The starting design was a 66-residue minibinder set against ClpS, the ATP-dependent Clp protease adaptor from Ancylomarina. Every structure and binding effect described here came from a prediction model, so each is presumably a reasonable guess, but none was measured.

Target sequence: MKDPEHVLCLHNDNIHSFDYVVETLMEVCGHTSDQAEQCAYLTHYKGKSEVKVGRLSDLSVLQKQLENRGLTISVETNKTAY

Starting design: DEKEEVLGLARYMLDYVEENFDNPEAVREVKELIRILENAAEDDYETFAKVRRAAIRIYDRLGAKV

The two are predicted to dock like this:
């Protein structure tokens, strides 16, 4: 299989409220409120948080959906899995 | 460890609020969150989660951005 594990990352961009980011992660990624809150909090503090791990093909769909909602997203190879 | 990390987050928040907002009530609230964390056990994950939620409420009230 040529689809190694990847990580969907949210980046801080100083555009959206915490409430908007939390609600968007819950709607798009299926996060609980606690998971979404942790992601938003860490993104603000560290500039980036790891939102979800999975296959590149799956995460690319989520990336497009989150970017359509205005969030700054990357999909990165999960280096700790190698 | 995790307590040190959550204290770091709360102390960052205090500096951020002081630098970006003129809101003495919010500063007092963040200082109270820091006090709560300082008095919590190193494995009091329930308190850590409650403080995170309270911090997000403060950020939203101030209009802070992610």
């Amino acid at each position: 299989m040529k689809d190694p594990e990847h990580v969907l990352c949210l980046h801080n961009d100083n555009i959206h409220s915490f409430d908007y980011v939390v609600e968007t992660l819950m709607e798009v990624c299926g996060h609980t409120s606690d998971q979404a809150e942790q992601c938003a909090y860490l993104t603000h503090y560290k500039g980036k948080s790891e939102v979800k791990v999975g296959r590149l093909s799956d995460l690319s769909v989520l990336q497009k959906q989150l970017e359509n909602r205005g969030l700054t997203i990357s999909v990165e190879t999960n280096k700790t899995a190698y | 460890d995790e307590k040190e990390e959550v204290l770091g987050l709360a102390r960052y928040m205090l500096d951020y609020v002081e630098e970006n907002f003129d809101n003495p009530e919010a500063v007092r609230e963040v200082k109270e969150l820091i006090r709560i964390l300082e008095n919590a056990a190193e494995d009091d994950y329930e308190t850590f989660a409650k403080v995170r939620r309270a911090a997000i409420r403060i950020y939203d009230r101030l209009g802070a951005k992610v």

The binder sat on ClpS with two helices and its C-terminal loop. From helix 1, Leu9, Tyr12 and Tyr16 covered the target's Tyr41, His44 and Tyr45. From helix 3, Ile56, Tyr59 and Asp60 gathered around target Phe18, while Arg52 and Arg53 reached toward target Glu37 and its neighbours. In the binder's loop, Lys65 lay along target Asn14 to His16, and Val66 tucked among target Phe18, Val21 and Thr43.

Each step made substitutions in the binder and was compared with the parent sequence, the best design up to that point.

## Step 1: Asp60Gln and Ala64Leu

Asp60Gln with Ala64Leu ranked far worse than the parent sequence and was dropped. Binder Asp60 had hydrogen-bonded to the backbone of target Phe18 and Asp19, and Ala64 had grazed the target from His16 to Phe18. The variant could not be placed reliably. Leucine may have crowded that spot, but the two effects could not be separated.

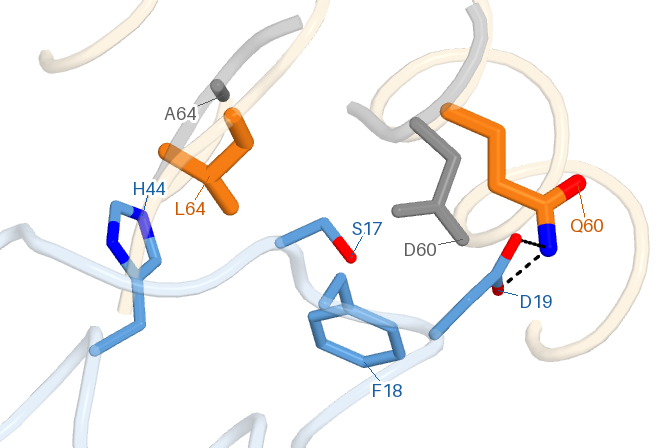
Asp60Gln and Ala64Leu, with old side chains gray, new ones orange, and target Ser17, Phe18, Asp19 and His44 blue. Here and below, any dashes link polar atoms that lie close in one sampled model; the text counts only contacts that most of the models share.

## Step 2: Asp1Ser and Asp60Met

Together, Asp1Ser and Asp60Met ranked higher, and both entered the parent sequence. Binder position 1 had no lasting contact either way. Met60 gave up aspartate's hydrogen bonds but kept its packing against target Phe18 and Asp19, reached Val22, and removed a negative charge from beside Asp19. Less repulsion and more nonpolar contact plausibly explained the gain, although neither substitution was tested alone. Among other shifts, binder Arg53 lost its salt bridge to target Glu37.

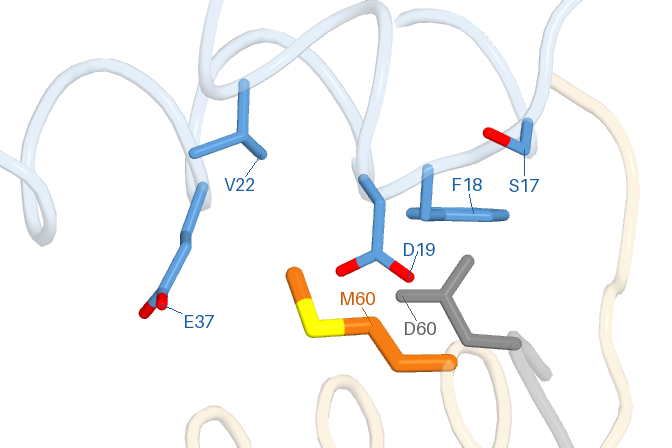
Asp60Met beside target Phe18, Asp19 and Val22.

## Step 3: Lys65Glu

Lys65Glu was predicted to weaken binding greatly and was not kept. The lysine had rested on target Asn14, Ile15 and His16, with its backbone hydrogen-bonded to His44. With glutamate, no dependable binding pose emerged. A shorter side chain may have covered that target loop poorly, and its negative charge may have been unwelcome near target Asp13 and Asp19.

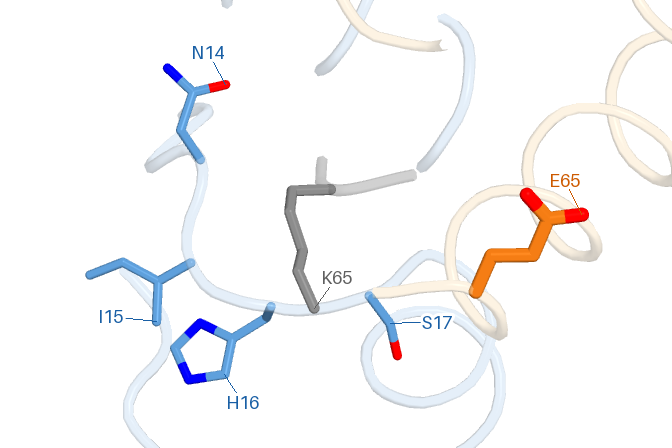
Lys65Glu, laid onto the earlier design's pose, by target Asn14, Ile15 and His16.

## Step 4: Ala10Ile and Arg53Lys

For Ala10Ile with Arg53Lys, the predicted effect was positive, and both were carried forward. Binder Arg53 had by now only brushed target Asp34, whereas Lys53 formed salt bridges with both Asp34 and Glu37. This charge pairing may have helped. Binder position 10 stayed clear of the target, but an effect of isoleucine on the binder's own packing could not be excluded.

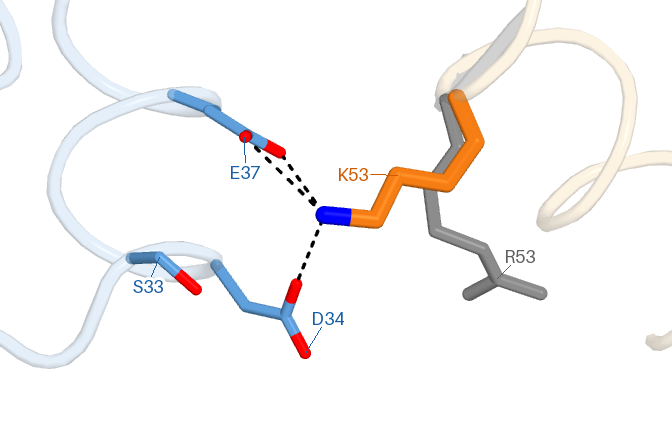
Arg53Lys with target Ser33, Asp34 and Glu37.

## Step 5: Tyr16Gln and Ile56His

The variant with Tyr16Gln and Ile56His ranked far lower, so the parent sequence stood. Binder Tyr16 had leaned on target His44, and Ile56 had filled the space among target Phe18, Glu37 and Tyr41. The model found no trustworthy arrangement for the variant. Both substitutions put more polar groups at packing positions, and either could have been responsible.

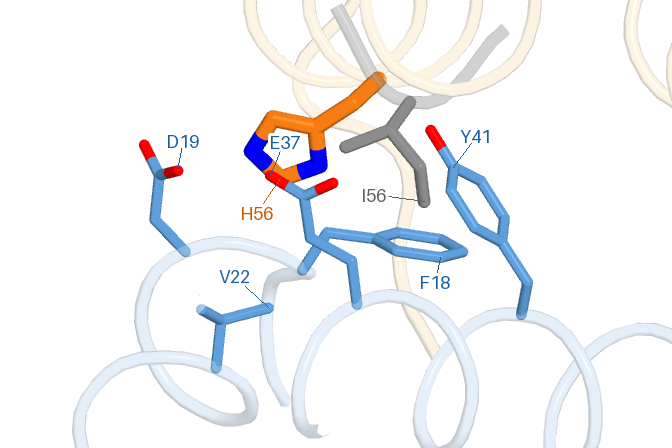
Ile56His among target Phe18, Glu37 and Tyr41.

## Step 6: Leu9Ala and Lys53Leu

Leu9Ala and Lys53Leu left the ranking essentially unchanged and were not adopted. Binder Ala9 still touched target Tyr41 and Tyr45 and added a backbone hydrogen bond to the latter. Binder Leu53 lost both salt bridges and only skimmed target Glu37. Unless the two effects cancelled, neither those bridges nor leucine's bulk at position 9 was essential.

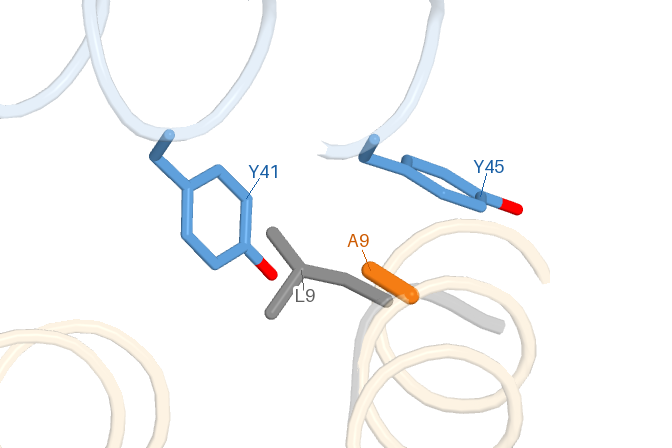
Leu9Ala facing target Tyr41 and Tyr45.

## Step 7: Leu9Gln and Tyr59Phe

Pairing Leu9Gln with Tyr59Phe had a strongly negative predicted effect, and the pair was discarded. Binder Gln9 remained against target Tyr41 and Tyr45 and gained a backbone hydrogen bond to Tyr41. Binder Phe59 still met target Phe18 and His44 but lacked the hydroxyl that had hydrogen-bonded to His44. That loss was a plausible cause, though other contacts also went, including the salt bridge from binder Lys53 to target Glu37.

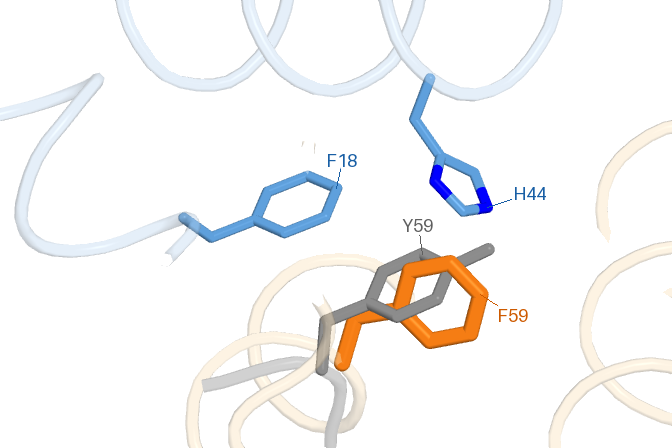
Tyr59Phe next to target Phe18 and His44.

## Step 8: Ile56Asn and Lys65His

With Ile56Asn and Lys65His, the design ranked much worse and was set aside. Its position on the target was too uncertain to yield contacts. Asparagine presumably offered less nonpolar surface to target Phe18 and Tyr41, and a histidine ring may not have followed the target's Asn14 to His16 loop as flexible lysine had.

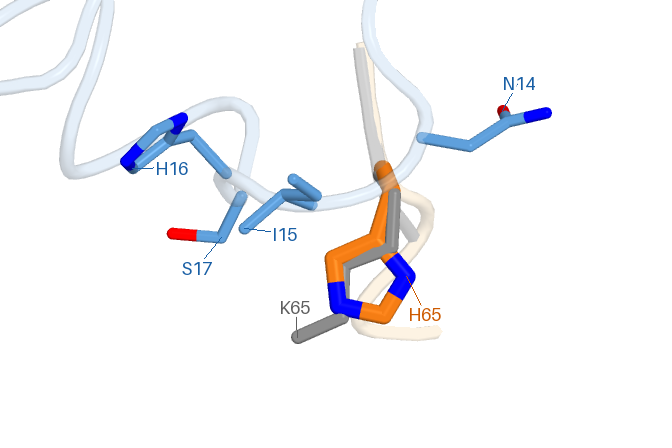
Lys65His alongside target Asn14, Ile15 and His16.

## Step 9: Val66Ala

Val66Ala alone was predicted to weaken binding sharply, so valine stayed. Alanine preserved the backbone hydrogen bond with target His16 and still touched Phe18, but no longer reached Val21, Thr43 or His44. Binder Met60 also slipped off target Phe18. Such a cost for two methyl groups suggested that the terminal side chain had to fill a small pocket, and that the backbone bond was not enough.

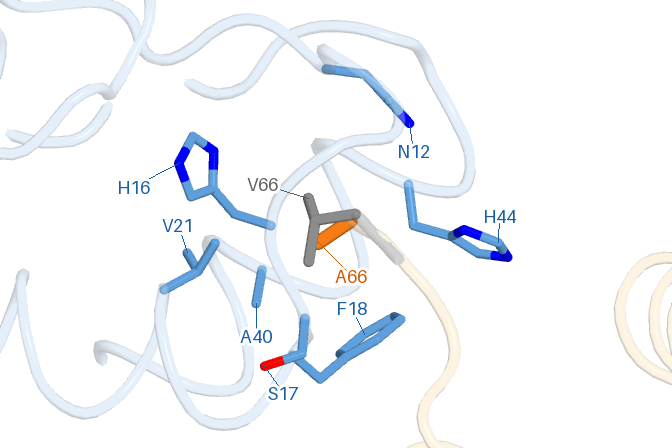
Val66Ala amid target His16, Phe18, Val21 and His44.

## Step 10: Ile56His and Val66Arg

Ile56His plus Val66Arg ranked far below the parent sequence, which was retained. No convincing complex was predicted. Both original side chains were branched hydrocarbons touching target Phe18. Arginine was probably too long and too charged for valine's pocket, but Ile56His had also been part of the loss in step 5 and may have contributed.

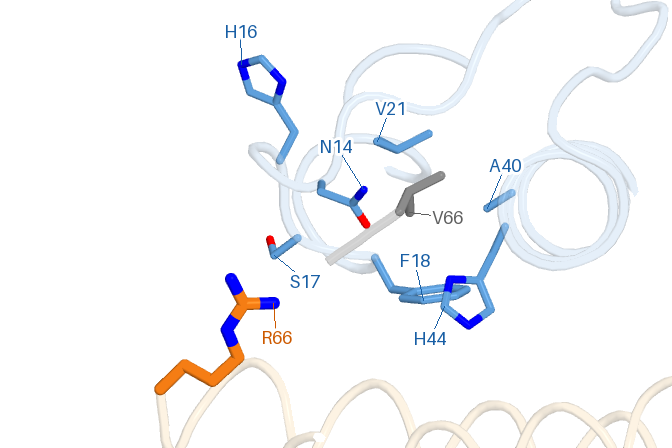
Val66Arg, laid onto the earlier design's pose, with target Phe18, Val21, Ala40 and His44.

## Step 11: Met60Trp and Ala64Ile

The predicted effect of Met60Trp with Ala64Ile was large and negative, and neither was kept. Binder Met60 had lain across target Phe18, Asp19 and Val22, while Ala64 sat close enough to target Phe18 for their backbones to hydrogen-bond. The variant had no reliable pose. One or both larger side chains may have prevented that close approach.

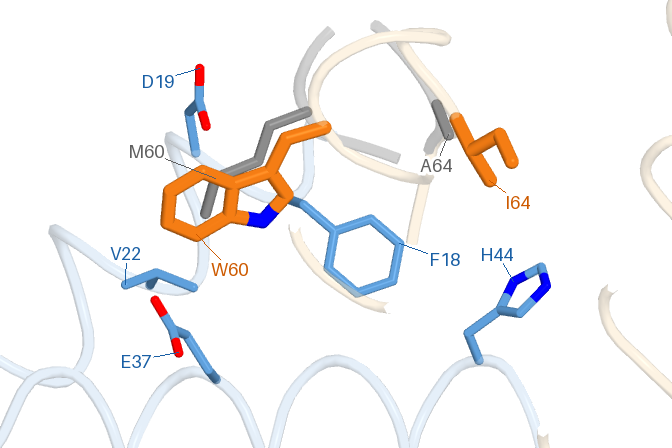
Met60Trp and Ala64Ile near target Phe18, Asp19 and Val22.

## Step 12: Met60Leu and Val66Leu

Met60Leu combined with Val66Leu ranked much lower and was dropped. Binder Leu60 touched only target Asp19, losing methionine's reach to Phe18 and Val22. Binder Leu66 picked up target Leu10, Asn12 and Ala40 but left Phe18 and His44, and the adjacent binder Lys65 came away from target Ile15 and His16. Since both positions stayed hydrophobic, shape was the likelier problem.

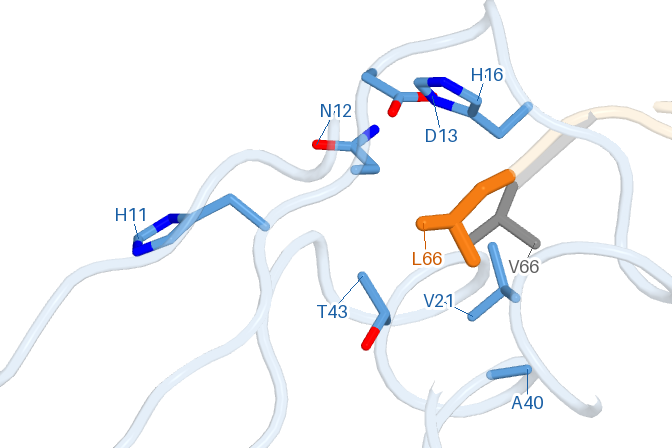
Val66Leu among target Asn12, His16, Val21, Ala40 and Thr43.

## Step 13: Gly8Glu and Val66Ile

Gly8Glu and Val66Ile ranked about level with the parent sequence, which stayed in place. Binder Glu8 hydrogen-bonded to target Tyr45, which glycine had hardly reached. Binder Ile66 held on to target Phe18, Val21 and the His16 backbone, trading Thr43 and His44 for Leu10 and Asn12. Isoleucine branches at the beta carbon as valine does, which may explain why it seemed tolerated.

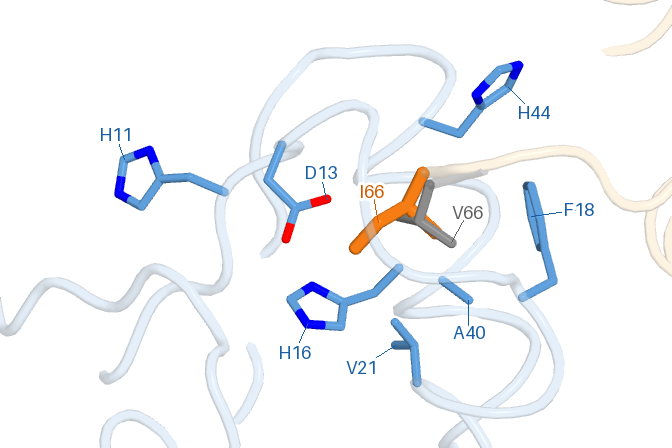
Val66Ile with target His16, Phe18, Val21 and Ala40.

## Step 14: Tyr59Gln

On its own, Tyr59Gln ranked far worse, and tyrosine was retained. Its ring had pressed against target Phe18 and His44 while its hydroxyl hydrogen-bonded to His44. The glutamine variant could not be docked with any certainty. Glutamine can form hydrogen bonds too, so the result suggested a need for the ring's surface and reach.

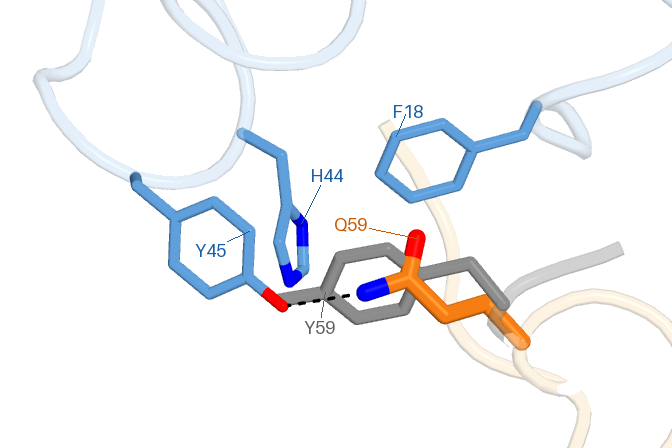
Tyr59Gln beside target Phe18, His44 and Tyr45.

## Step 15: Lys65Gln and Val66Arg

Lys65Gln and Val66Arg were together predicted to weaken binding severely and went no further. The original pair had gripped the target's Asn14 to His16 loop and the adjoining pocket, whereas the variant's placement was unresolved. Forcing arginine's charge toward target Phe18 and Val21 was again a likely difficulty, perhaps compounded by the loss of lysine.

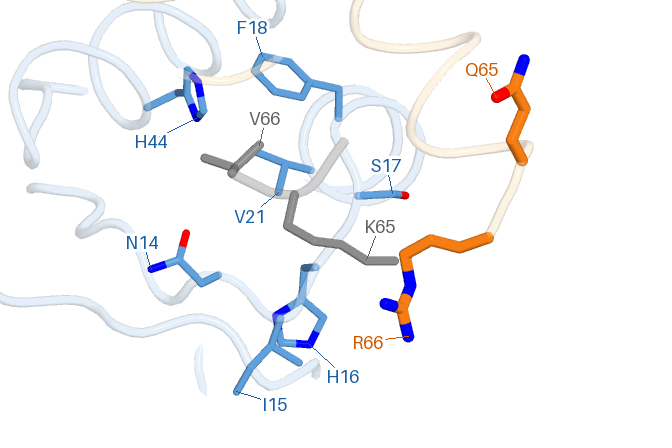
Lys65Gln and Val66Arg, laid onto the earlier design's pose, by target Asn14 to Phe18, Val21 and His44.

## Step 16: Gly8Phe and Lys53Tyr

A variant carrying Gly8Phe and Lys53Tyr ranked far lower and was not adopted. Binder Phe8, like glycine, scarcely met target Tyr45. Binder Tyr53 lost the salt bridges to target Asp34 and Glu37, and binder Arg52 left target Tyr41. The contacts did not fully explain so large a drop, since the same bridges had vanished in step 6 without evident cost.

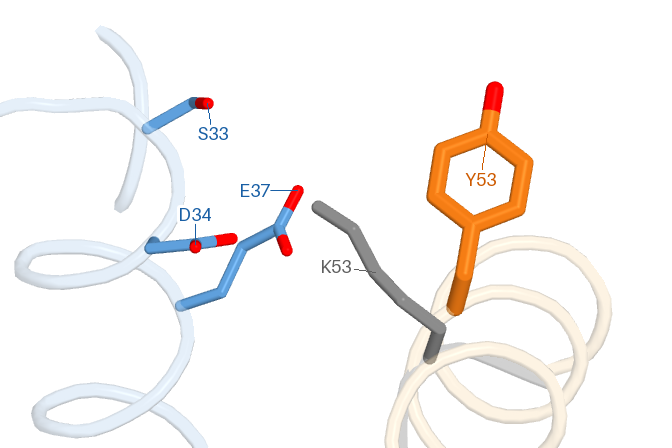
Lys53Tyr opposite target Ser33, Asp34 and Glu37.

## Step 17: Leu9Glu

Leu9Glu was predicted to strengthen binding and joined the parent sequence. Glutamate kept leucine's contacts with target Tyr41 and Tyr45 and added a side-chain hydrogen bond to Tyr41, although binder Ile56 lost touch with target Phe18. Tyrosine offers both a ring and a hydroxyl, so a side chain with a short hydrocarbon stem and a hydrogen-bonding tip plausibly suited this patch.

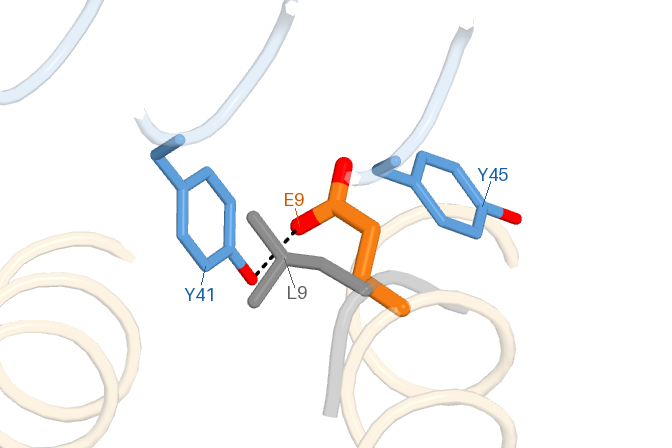
Leu9Glu facing target Tyr41 and Tyr45.

## Step 18: Tyr59Phe and Ala64Val

Tyr59Phe with Ala64Val ranked much worse, leaving the parent sequence unchanged. Binder Phe59 lost the hydrogen bond to target His44 and the contact with Tyr41. Binder Val64 still touched target Phe18, but their backbones no longer bonded. As in step 7, binder Tyr12 gained a hydrogen bond to target His44 without rescuing the design. The repetition pointed to the Tyr59 hydroxyl, though its removal was never tested alone.

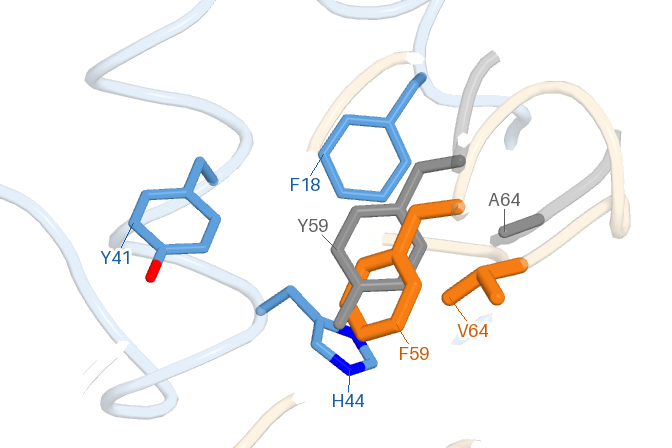
Tyr59Phe and Ala64Val with target Phe18, Tyr41 and His44.

## The best design and what ClpS favored

The design from step 17 was the best overall. It carried Asp1Ser, Leu9Glu, Ala10Ile, Arg53Lys and Asp60Met, ranked far better than the start, and had a confidently predicted interface.

Final design: SEKEEVLGEIRYMLDYVEENFDNPEAVREVKELIRILENAAEDDYETFAKVRKAAIRIYMRLGAKV

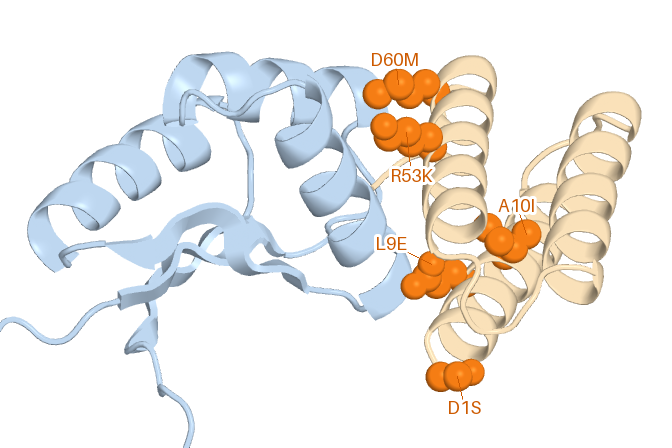
The whole final complex, with the target pale blue, the binder pale orange, and side chains that differ from the start as orange spheres.

The predictions favored a binder anchored around target Phe18 and His44, and single substitutions marked three binder positions as central. Position 59 called for tyrosine, apparently for both ring and hydroxyl. Position 65 did best with lysine lying along the target's Asn14 to His16 loop. Position 66 favored a beta-branched hydrophobic residue, valine or perhaps isoleucine, in the pocket by target Phe18 and Val21. On helix 1, glutamate was preferred over leucine at position 9, against target Tyr41 and Tyr45.

Paired substitutions gave less certain support to nonpolar isoleucine at binder position 56, flexible and uncharged methionine at 60, and small alanine at 64. The salt bridges from binder Lys53 seemed optional and were not among the final design's steady contacts.

The predictions most clearly disfavored glutamine at binder position 59, glutamate at 65 and alanine at 66. On paired evidence, they also argued against polar residues at 56, phenylalanine at 59, leucine or tryptophan at 60, added bulk at 64, leucine or arginine at 66, and aromatic residues at 8 and 53 together.